# Shaping a nanobody against a TF-B3 domain

Our target was a TF-B3 domain-containing protein from Saliceae.

Target sequence: MAEFEKILRETDTKKRLSVPIRFLRSLPPFKGSHAVTFEATDEKGKAWTFQCSIRKTGQYPKPVLTRGWVAFVKSKKLHVGDTVRFIKRKNRATAAISYKVRAEKAIKIFGAPFGHARI

Starting nanobody, numbered sequentially along the chain: QWQLVESGGGLVQAGGSLRLSCTASGFDISDGATGWYRQTAGNEREWVAFIIGFHLILYADSVEGRFTISRDNAKNTVYLQMNSLKPEDTAVYYCAAIDDTDDGDDDEMYWGQGTPVTVSS

Modelled complex:
Amino acid sequence: MAEFEKILRETDTKKRLSVPIRFLRSLPPFKGSHAVTFEATDEKGKAWTFQCSIRKTGQYPKPVLTRGWVAFVKSKKLHVGDTVRFIKRKNRATAAISYKVRAEKAIKIFGAPFGHARI
Amino acid sequence: QWQLVESGGGLVQAGGSLRLSCTASGFDISDGATGWYRQTAGNEREWVAFIIGFHLILYADSVEGRFTISRDNAKNTVYLQMNSLKPEDTAVYYCAAIDDTDDGDDDEMYWGQGTPVTVSS
């Protein structure tokens, strides 16, 4: 099961990824900071470095992925309606924590979403 | 059903201290985001302090260094210790909790009924 899965909205493709507050528990400790950096590997084994930070503007403090996210969107050519998943893994032998990121493109028929394909 | 009940408001002189309490029922405050807002007449509610999960605490700039948020998980209660109070801290203080959605969009806010705080000069 993914730690977090989201169908992308406009802001997610242009600026930053809004993430659920519960996702913060899957990340390394913030250690007195309002931001944390983590590395996730994609389906081809490429490593991506993301920063999760707390956006203080707006109605309530909101966790977002900022650094690294737009580059990932561009590389995977993600658009509104595409899906992203984040997965946390623990190596049984070493107890090391690793993260995986997976993107799926929406498949459309006559301009309407039909399903998703992995990329 | 989620409920939040505030207490501890009142009248206090400038430079004084007050401790607000918020007891939650219907959910476990240790798992989510819980905090305090305040509202002055004619203005929107503004957030003051938040606890997110078990280790992330945030303050608005206007109260940092004077206010301390804490919680007692056994009592399912969040506290706001307000020190060095100023007349501009006069407001109705609300406890709030965020019902976090799975995708991080369209989270819902749950509110207590509010507890008035008046800081006299």

Every structure and outcome here reflects a computer model's view of the interface, not a laboratory measurement.

## Around the target's Ile21 and Tyr60

We began by swapping the binder's isoleucine 52, which rested on target Ile21, to phenylalanine. For this variant, expected binding was on par with the baseline, our starting design. The ring also reached target Leu24 and Pro61, but binder Asp31 lost its salt bridge to target Arg25, perhaps cancelling the gain.

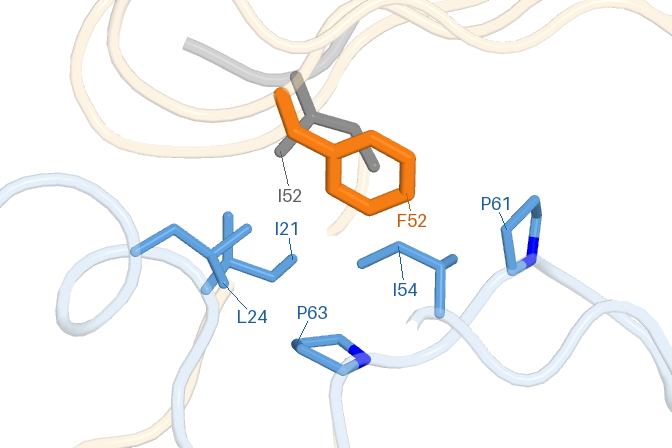
Isoleucine 52 (gray) to phenylalanine (orange), with target Ile21, Leu24 and Pro61 (blue). Dashes in these pictures mark polar contacts in a single prediction; the text goes by what most predictions agree on, which may be fewer bonds.

Next came aspartate 100 to glutamine, glycine 104 to valine and methionine 109 to tyrosine. The originals had touched target Pro20 through Arg22, Lys62 and Tyr60, respectively. Predicted target engagement fell. The binder could not be placed reliably, leaving the cause open.

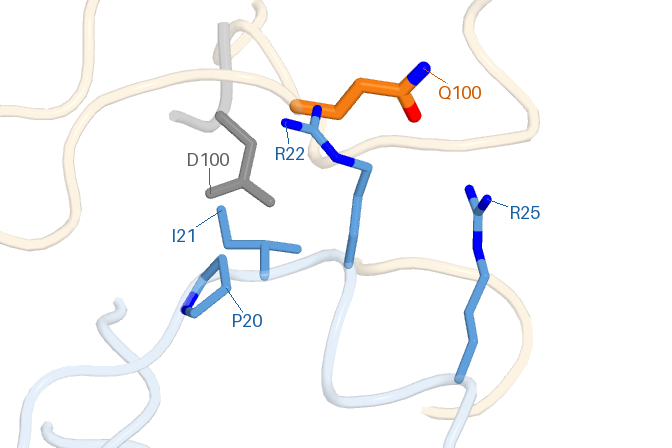
Aspartate 100 to glutamine, overlaid on the earlier pose, near target Ile21 and Arg22.

Leucine 58 to glutamine came with threonine 101 to tryptophan and glycine 104 to valine. On the target, the leucine had contacted His34, Ile54 and Pro61, the threonine had grazed Pro20 and Arg22, and the glycine had hydrogen-bonded to Lys62. The prediction was much looser binding. No dependable pose emerged to explain it.

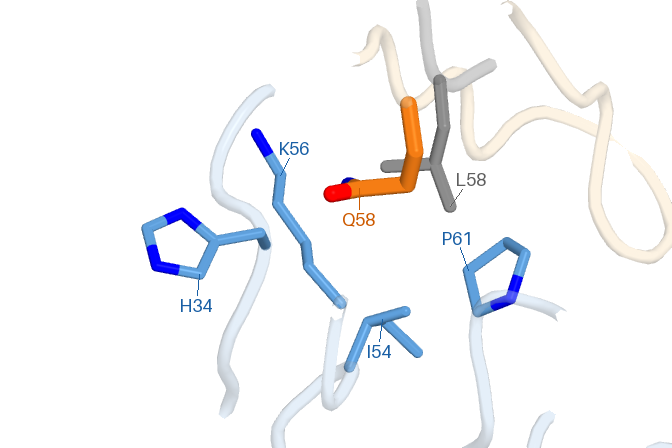
Leucine 58 to glutamine, near target His34, Ile54 and Pro61.

Then came isoleucine 52 to methionine, leucine 56 to glutamine, leucine 58 to tryptophan and threonine 101 to glutamate. The hydrophobic originals had covered target Ile21, His34, Ile54 and Pro61. Against the baseline, this set lost on predicted binding. Disturbed packing was plausible, but the pose was uncertain.

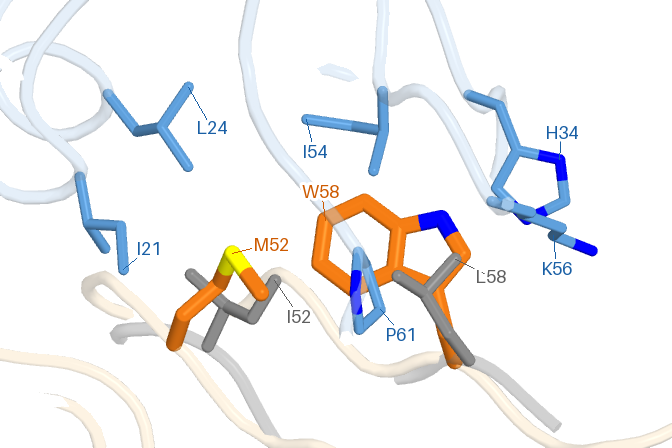
Leucine 58 to tryptophan and isoleucine 52 to methionine, near target Ile21, His34 and Ile54.

Isoleucine 98 to phenylalanine changed a residue touching target Ile21 and Tyr60. This variant lost on modelled affinity. The ring kept only Tyr60, which binder Phe50 stopped touching, suggesting it was too bulky here.

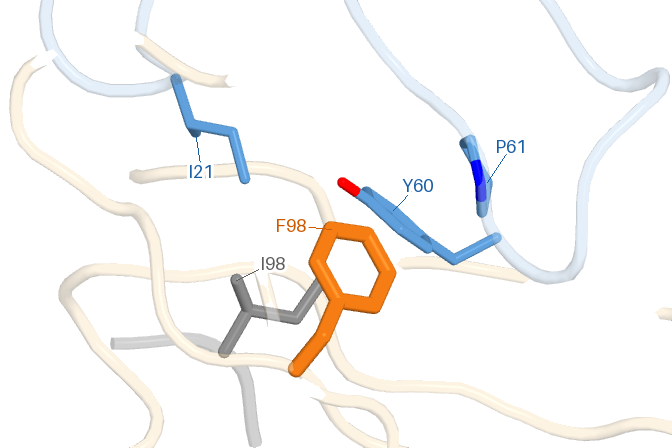
Isoleucine 98 to phenylalanine, near target Ile21 and Tyr60.

Another variant combined phenylalanine 50 to isoleucine, leucine 56 to aspartate, threonine 101 to serine and aspartate 103 to glutamate. The originals had mainly touched target Tyr60, Pro61, Ile54 and Lys6. Expected binding was weaker than the baseline's. Without a trustworthy pose, lost hydrophobic contact remained only a guess.

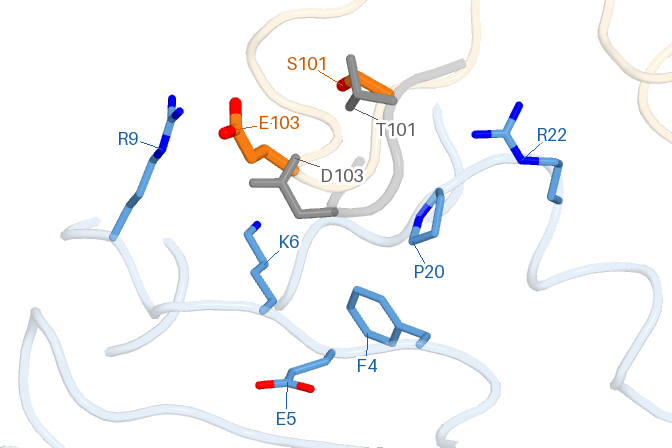
Aspartate 103 to glutamate and threonine 101 to serine, overlaid on the earlier pose, near target Lys6 and Pro20.

We moved to aspartate 31 to asparagine, isoleucine 98 to valine, aspartate 100 to glutamine and aspartate 107 to alanine. The aspartates had paired with target Arg25, Arg22 and Lys62, while the isoleucine touched Ile21 and Tyr60. Computed engagement was comparable to the baseline's. Those salt bridges vanished, so they may have contributed little, as is common for exposed charges.

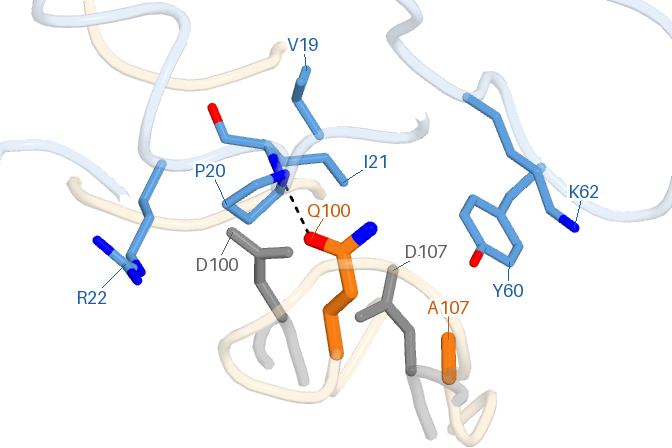
Aspartate 100 to glutamine and aspartate 107 to alanine, near target Arg22, Tyr60 and Lys62.

## CDR2 and its neighbours

Histidine 55 to aspartate changed a residue that only brushed target Pro29 and Phe30. The swap was predicted to tighten binding, and this became the baseline. The aspartate found no lasting partner, and although binder Met109 gained contact with target Gln59, the reason stayed unclear.

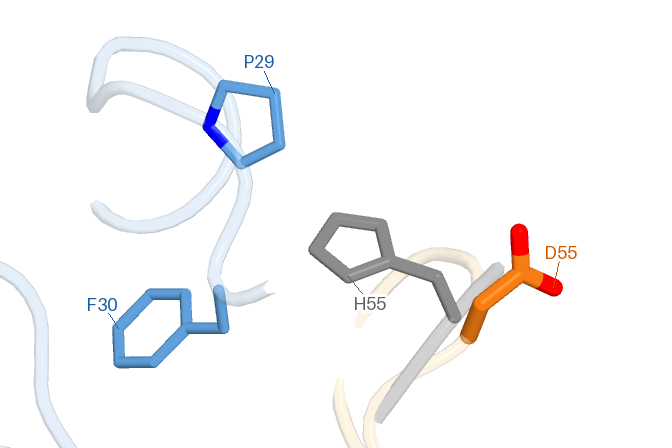
Histidine 55 to aspartate, near target Pro29 and Phe30.

Onto that went aspartate 31 to asparagine, glycine 32 to tyrosine and isoleucine 52 to phenylalanine, at positions facing target Arg25, Ile21 and Pro61. Together they lost on predicted binding. The phenylalanine added target Leu24, but the tyrosine made no stable contact, and salt bridges to target Arg22 and Arg25 disappeared. Perhaps the tyrosine fitted poorly, though it was never tested alone.

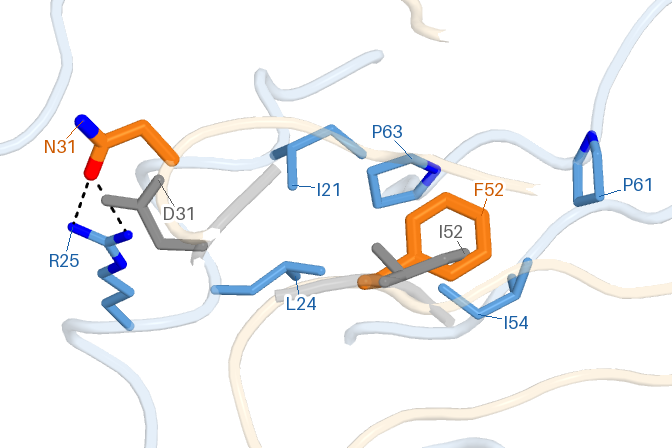
Isoleucine 52 to phenylalanine and aspartate 31 to asparagine, near target Ile21, Leu24 and Arg25.

Next were isoleucine 57 to threonine, leucine 58 to valine and aspartate 107 to alanine. On the target, the isoleucine had skimmed His34, the leucine had touched His34, Ile54, Lys56 and Pro61, and the aspartate had hydrogen-bonded to Tyr60. This variant won on predicted affinity and became the baseline. Binder Thr57 gained a backbone hydrogen bond to target His34, the valine kept the leucine's partners, and the alanine still lay against target Tyr60. A better backbone fit may have outweighed bonds lost to target Arg22 and Tyr60.

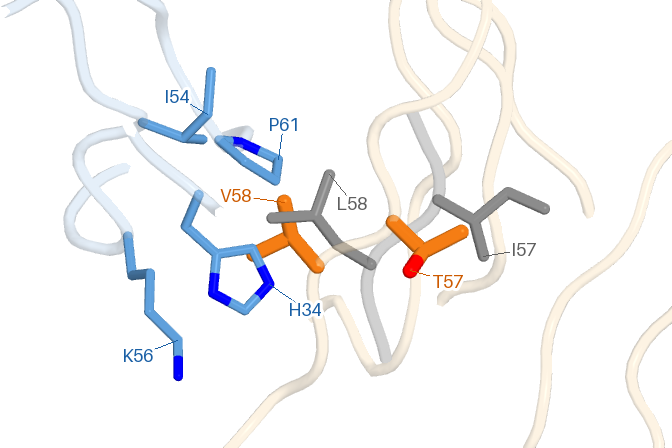
Leucine 58 to valine and isoleucine 57 to threonine, near target His34, Ile54 and Lys56.

## CDR3 and the target's charged surface

We then saw glycine 53 to threonine, isoleucine 98 to valine, aspartate 100 to glutamine and glutamate 108 to threonine. The glutamate had no regular partner, while the others bordered target Ile21. Expected binding matched the baseline's. On the target, Ile21 lost its contact with binder position 98, while Arg25 met the first threonine and Tyr60 the glutamine, apparently an even trade.

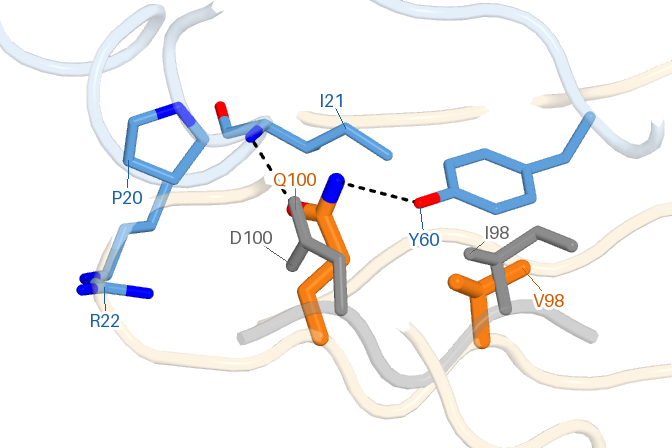
Aspartate 100 to glutamine and isoleucine 98 to valine, near target Ile21 and Tyr60.

Aspartate 55 to serine came with tyrosine 59 to leucine and aspartate 105 to arginine. The first had no steady partner, the second's backbone bonded to target Lys56, and the third paired with target Lys6 and Arg9. Predicted engagement dropped. The backbone bond survived, but the arginine sat beside target Arg9, suggesting charge repulsion.

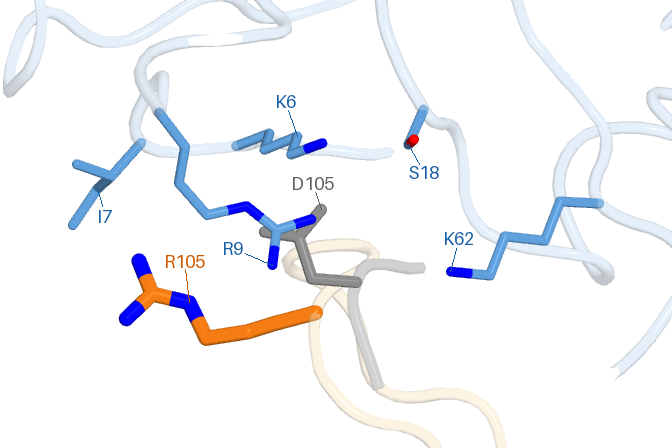
Aspartate 105 to arginine, near target Lys6 and Arg9.

Threonine 101 to serine trimmed a residue that scarcely reached target Pro20. In the model, the binder held just as tightly. The contact stayed marginal, so the missing methyl probably mattered little.

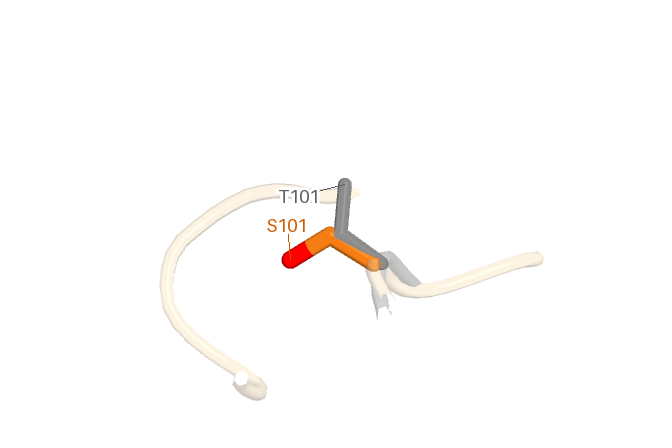
Threonine 101 to serine, with no target residue close enough to draw.

Then came isoleucine 52 to tyrosine, aspartate 55 to threonine and aspartate 100 to glutamate. The first and last had touched target Ile21, the isoleucine also reaching target Pro61. Against the baseline, they tied on predicted binding. The tyrosine added target Leu24 and the glutamate paired with target Lys62, possibly offsetting contacts lost elsewhere.

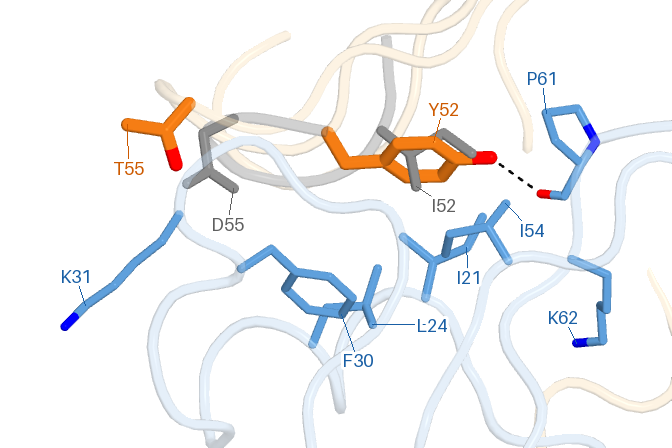
Isoleucine 52 to tyrosine and aspartate 55 to threonine, near target Leu24, Phe30 and Pro61.

Another variant joined aspartate 31 to asparagine, isoleucine 98 to valine, aspartate 100 to glutamine and threonine 101 to serine, at positions facing target Arg25, Tyr60, Ile21 and Pro20. It tied on computed affinity. The glutamine preserved the hydrogen bond to target Ile21's backbone, and salt bridges to target Arg22 and Arg25 again looked dispensable.

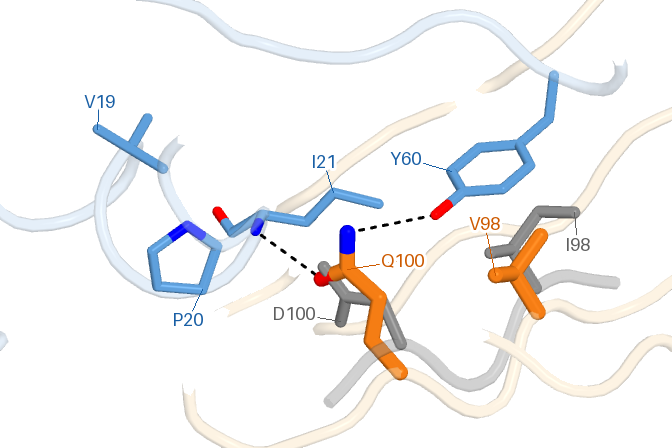
Aspartate 100 to glutamine and isoleucine 98 to valine, near target Pro20, Ile21 and Tyr60.

Next came glycine 32 to alanine, plus threonine 57, glycine 104 and alanine 107 each to tyrosine. These had bordered target Ile21, His34, Lys62 and Tyr60, respectively. Expected binding was weaker than the baseline's. Tyrosines reached target Ser18, Val19 and Gln59, but backbone bonds to target Lys62 disappeared and binder Ile98 left target Ile21. The bulk may have displaced CDR3.

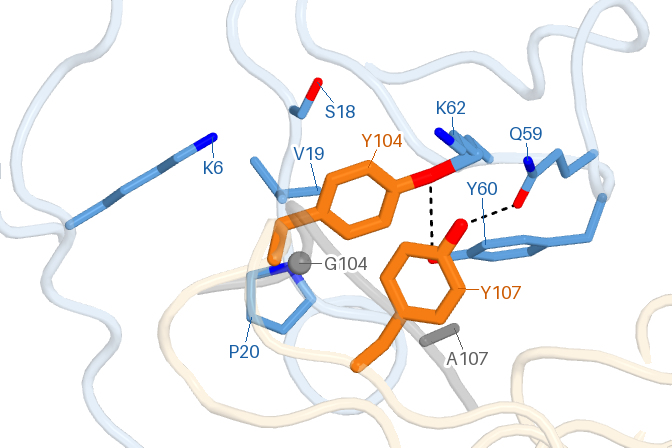
Glycine 104 and alanine 107 each to tyrosine, near target Ser18, Tyr60 and Lys62.

Aspartate 105 to tryptophan replaced the salt-bridge partner of target Lys6 and Arg9. Modelled engagement was comparable. The ring lay against target Arg9, Thr11 and Ser18, and the backbone still bonded to target Lys62, so packing apparently substituted for charge pairing.

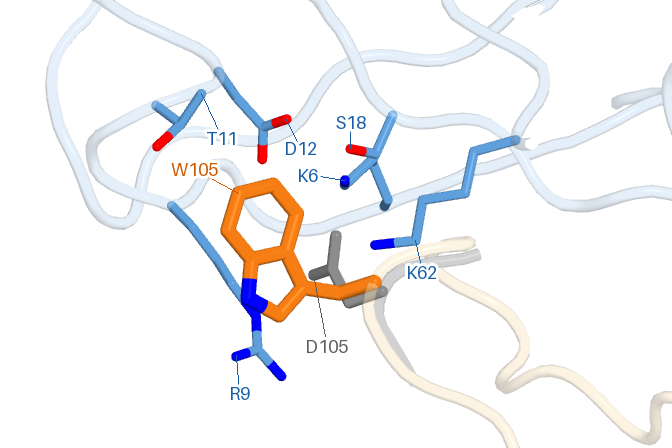
Aspartate 105 to tryptophan, near target Arg9, Thr11 and Ser18.

## The target's Leu24, Ile54 and Pro61

Serine 30 to aspartate came with aspartate 31 to asparagine, isoleucine 52 to phenylalanine and isoleucine 98 to valine. The serine had no stable partner, the aspartate paired with target Arg25, and the isoleucines covered target Ile21, Tyr60 and Pro61. Predicted binding tightened, making this the baseline. The phenylalanine spanned target Ile21, Leu24, Ile54 and Pro61, while the valine kept target Ile21 and Tyr60. Perhaps the smaller valine made room for the ring, though no variant isolated that pairing.

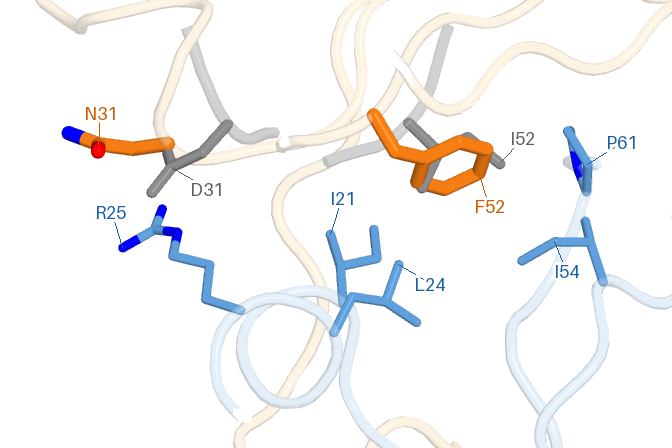
Isoleucine 52 to phenylalanine and aspartate 31 to asparagine, near target Leu24, Arg25 and Ile54.

We then saw phenylalanine 52 to asparagine, valine 58 to phenylalanine, tyrosine 59 to glutamate and aspartate 102 to glutamine. The first two had shared target Ile54 and Pro61, and the others bonded to target Lys56 and Arg22. Against the baseline, this set lost heavily on predicted binding. Those bonds vanished and the asparagine hardly reached the hydrophobic patch, so several losses probably added up.

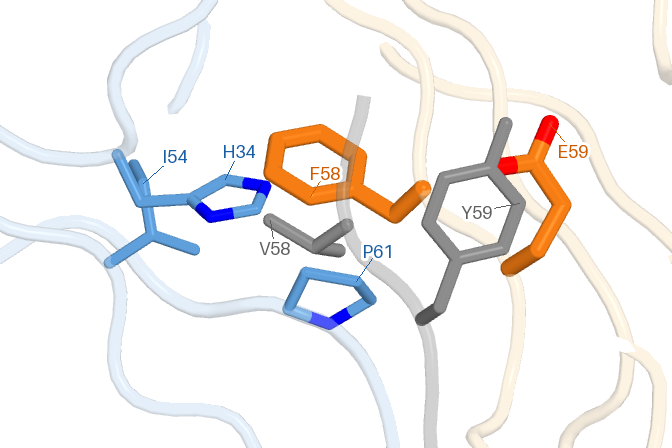
Valine 58 to phenylalanine and tyrosine 59 to glutamate, near target His34, Ile54 and Pro61.

## The whole interface

The best design carried Asp30, Asn31, Phe52, Asp55, Thr57, Val58, Val98 and Ala107. Its predicted binding was far better than the start's, with moderate confidence in the interface.

Final sequence: QWQLVESGGGLVQAGGSLRLSCTASGFDIDNGATGWYRQTAGNEREWVAFIFGFDLTVYADSVEGRFTISRDNAKNTVYLQMNSLKPEDTAVYYCAAVDDTDDGDDAEMYWGQGTPVTVSS

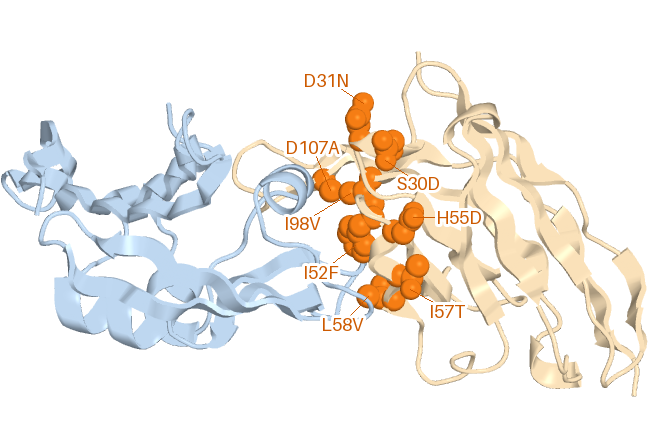
The final complex, with the target pale blue, the binder pale orange and changed side chains as orange spheres.

The predictions favored hydrophobic cover over target Ile21, Leu24, Ile54, Tyr60 and Pro61. The binder supplied it through aromatic Trp47, Phe50 and Phe52 and aliphatic Leu56, Val58, Val98 and Ala107, although Phe52 came out ahead only alongside other swaps. Around that core, binder positions 57, 59, 104 and 105 made backbone hydrogen bonds, and an acidic CDR3 faced target Lys6, Arg9 and Arg22, with several salt bridges proving replaceable.

The clearest thing to avoid was phenylalanine at binder position 98. With less certainty, because the swaps came in groups, the predictions also disfavored asparagine at 52, polar residues at 56, glutamine or aromatics at 58, replacing glycine 104, and positive charge at 105.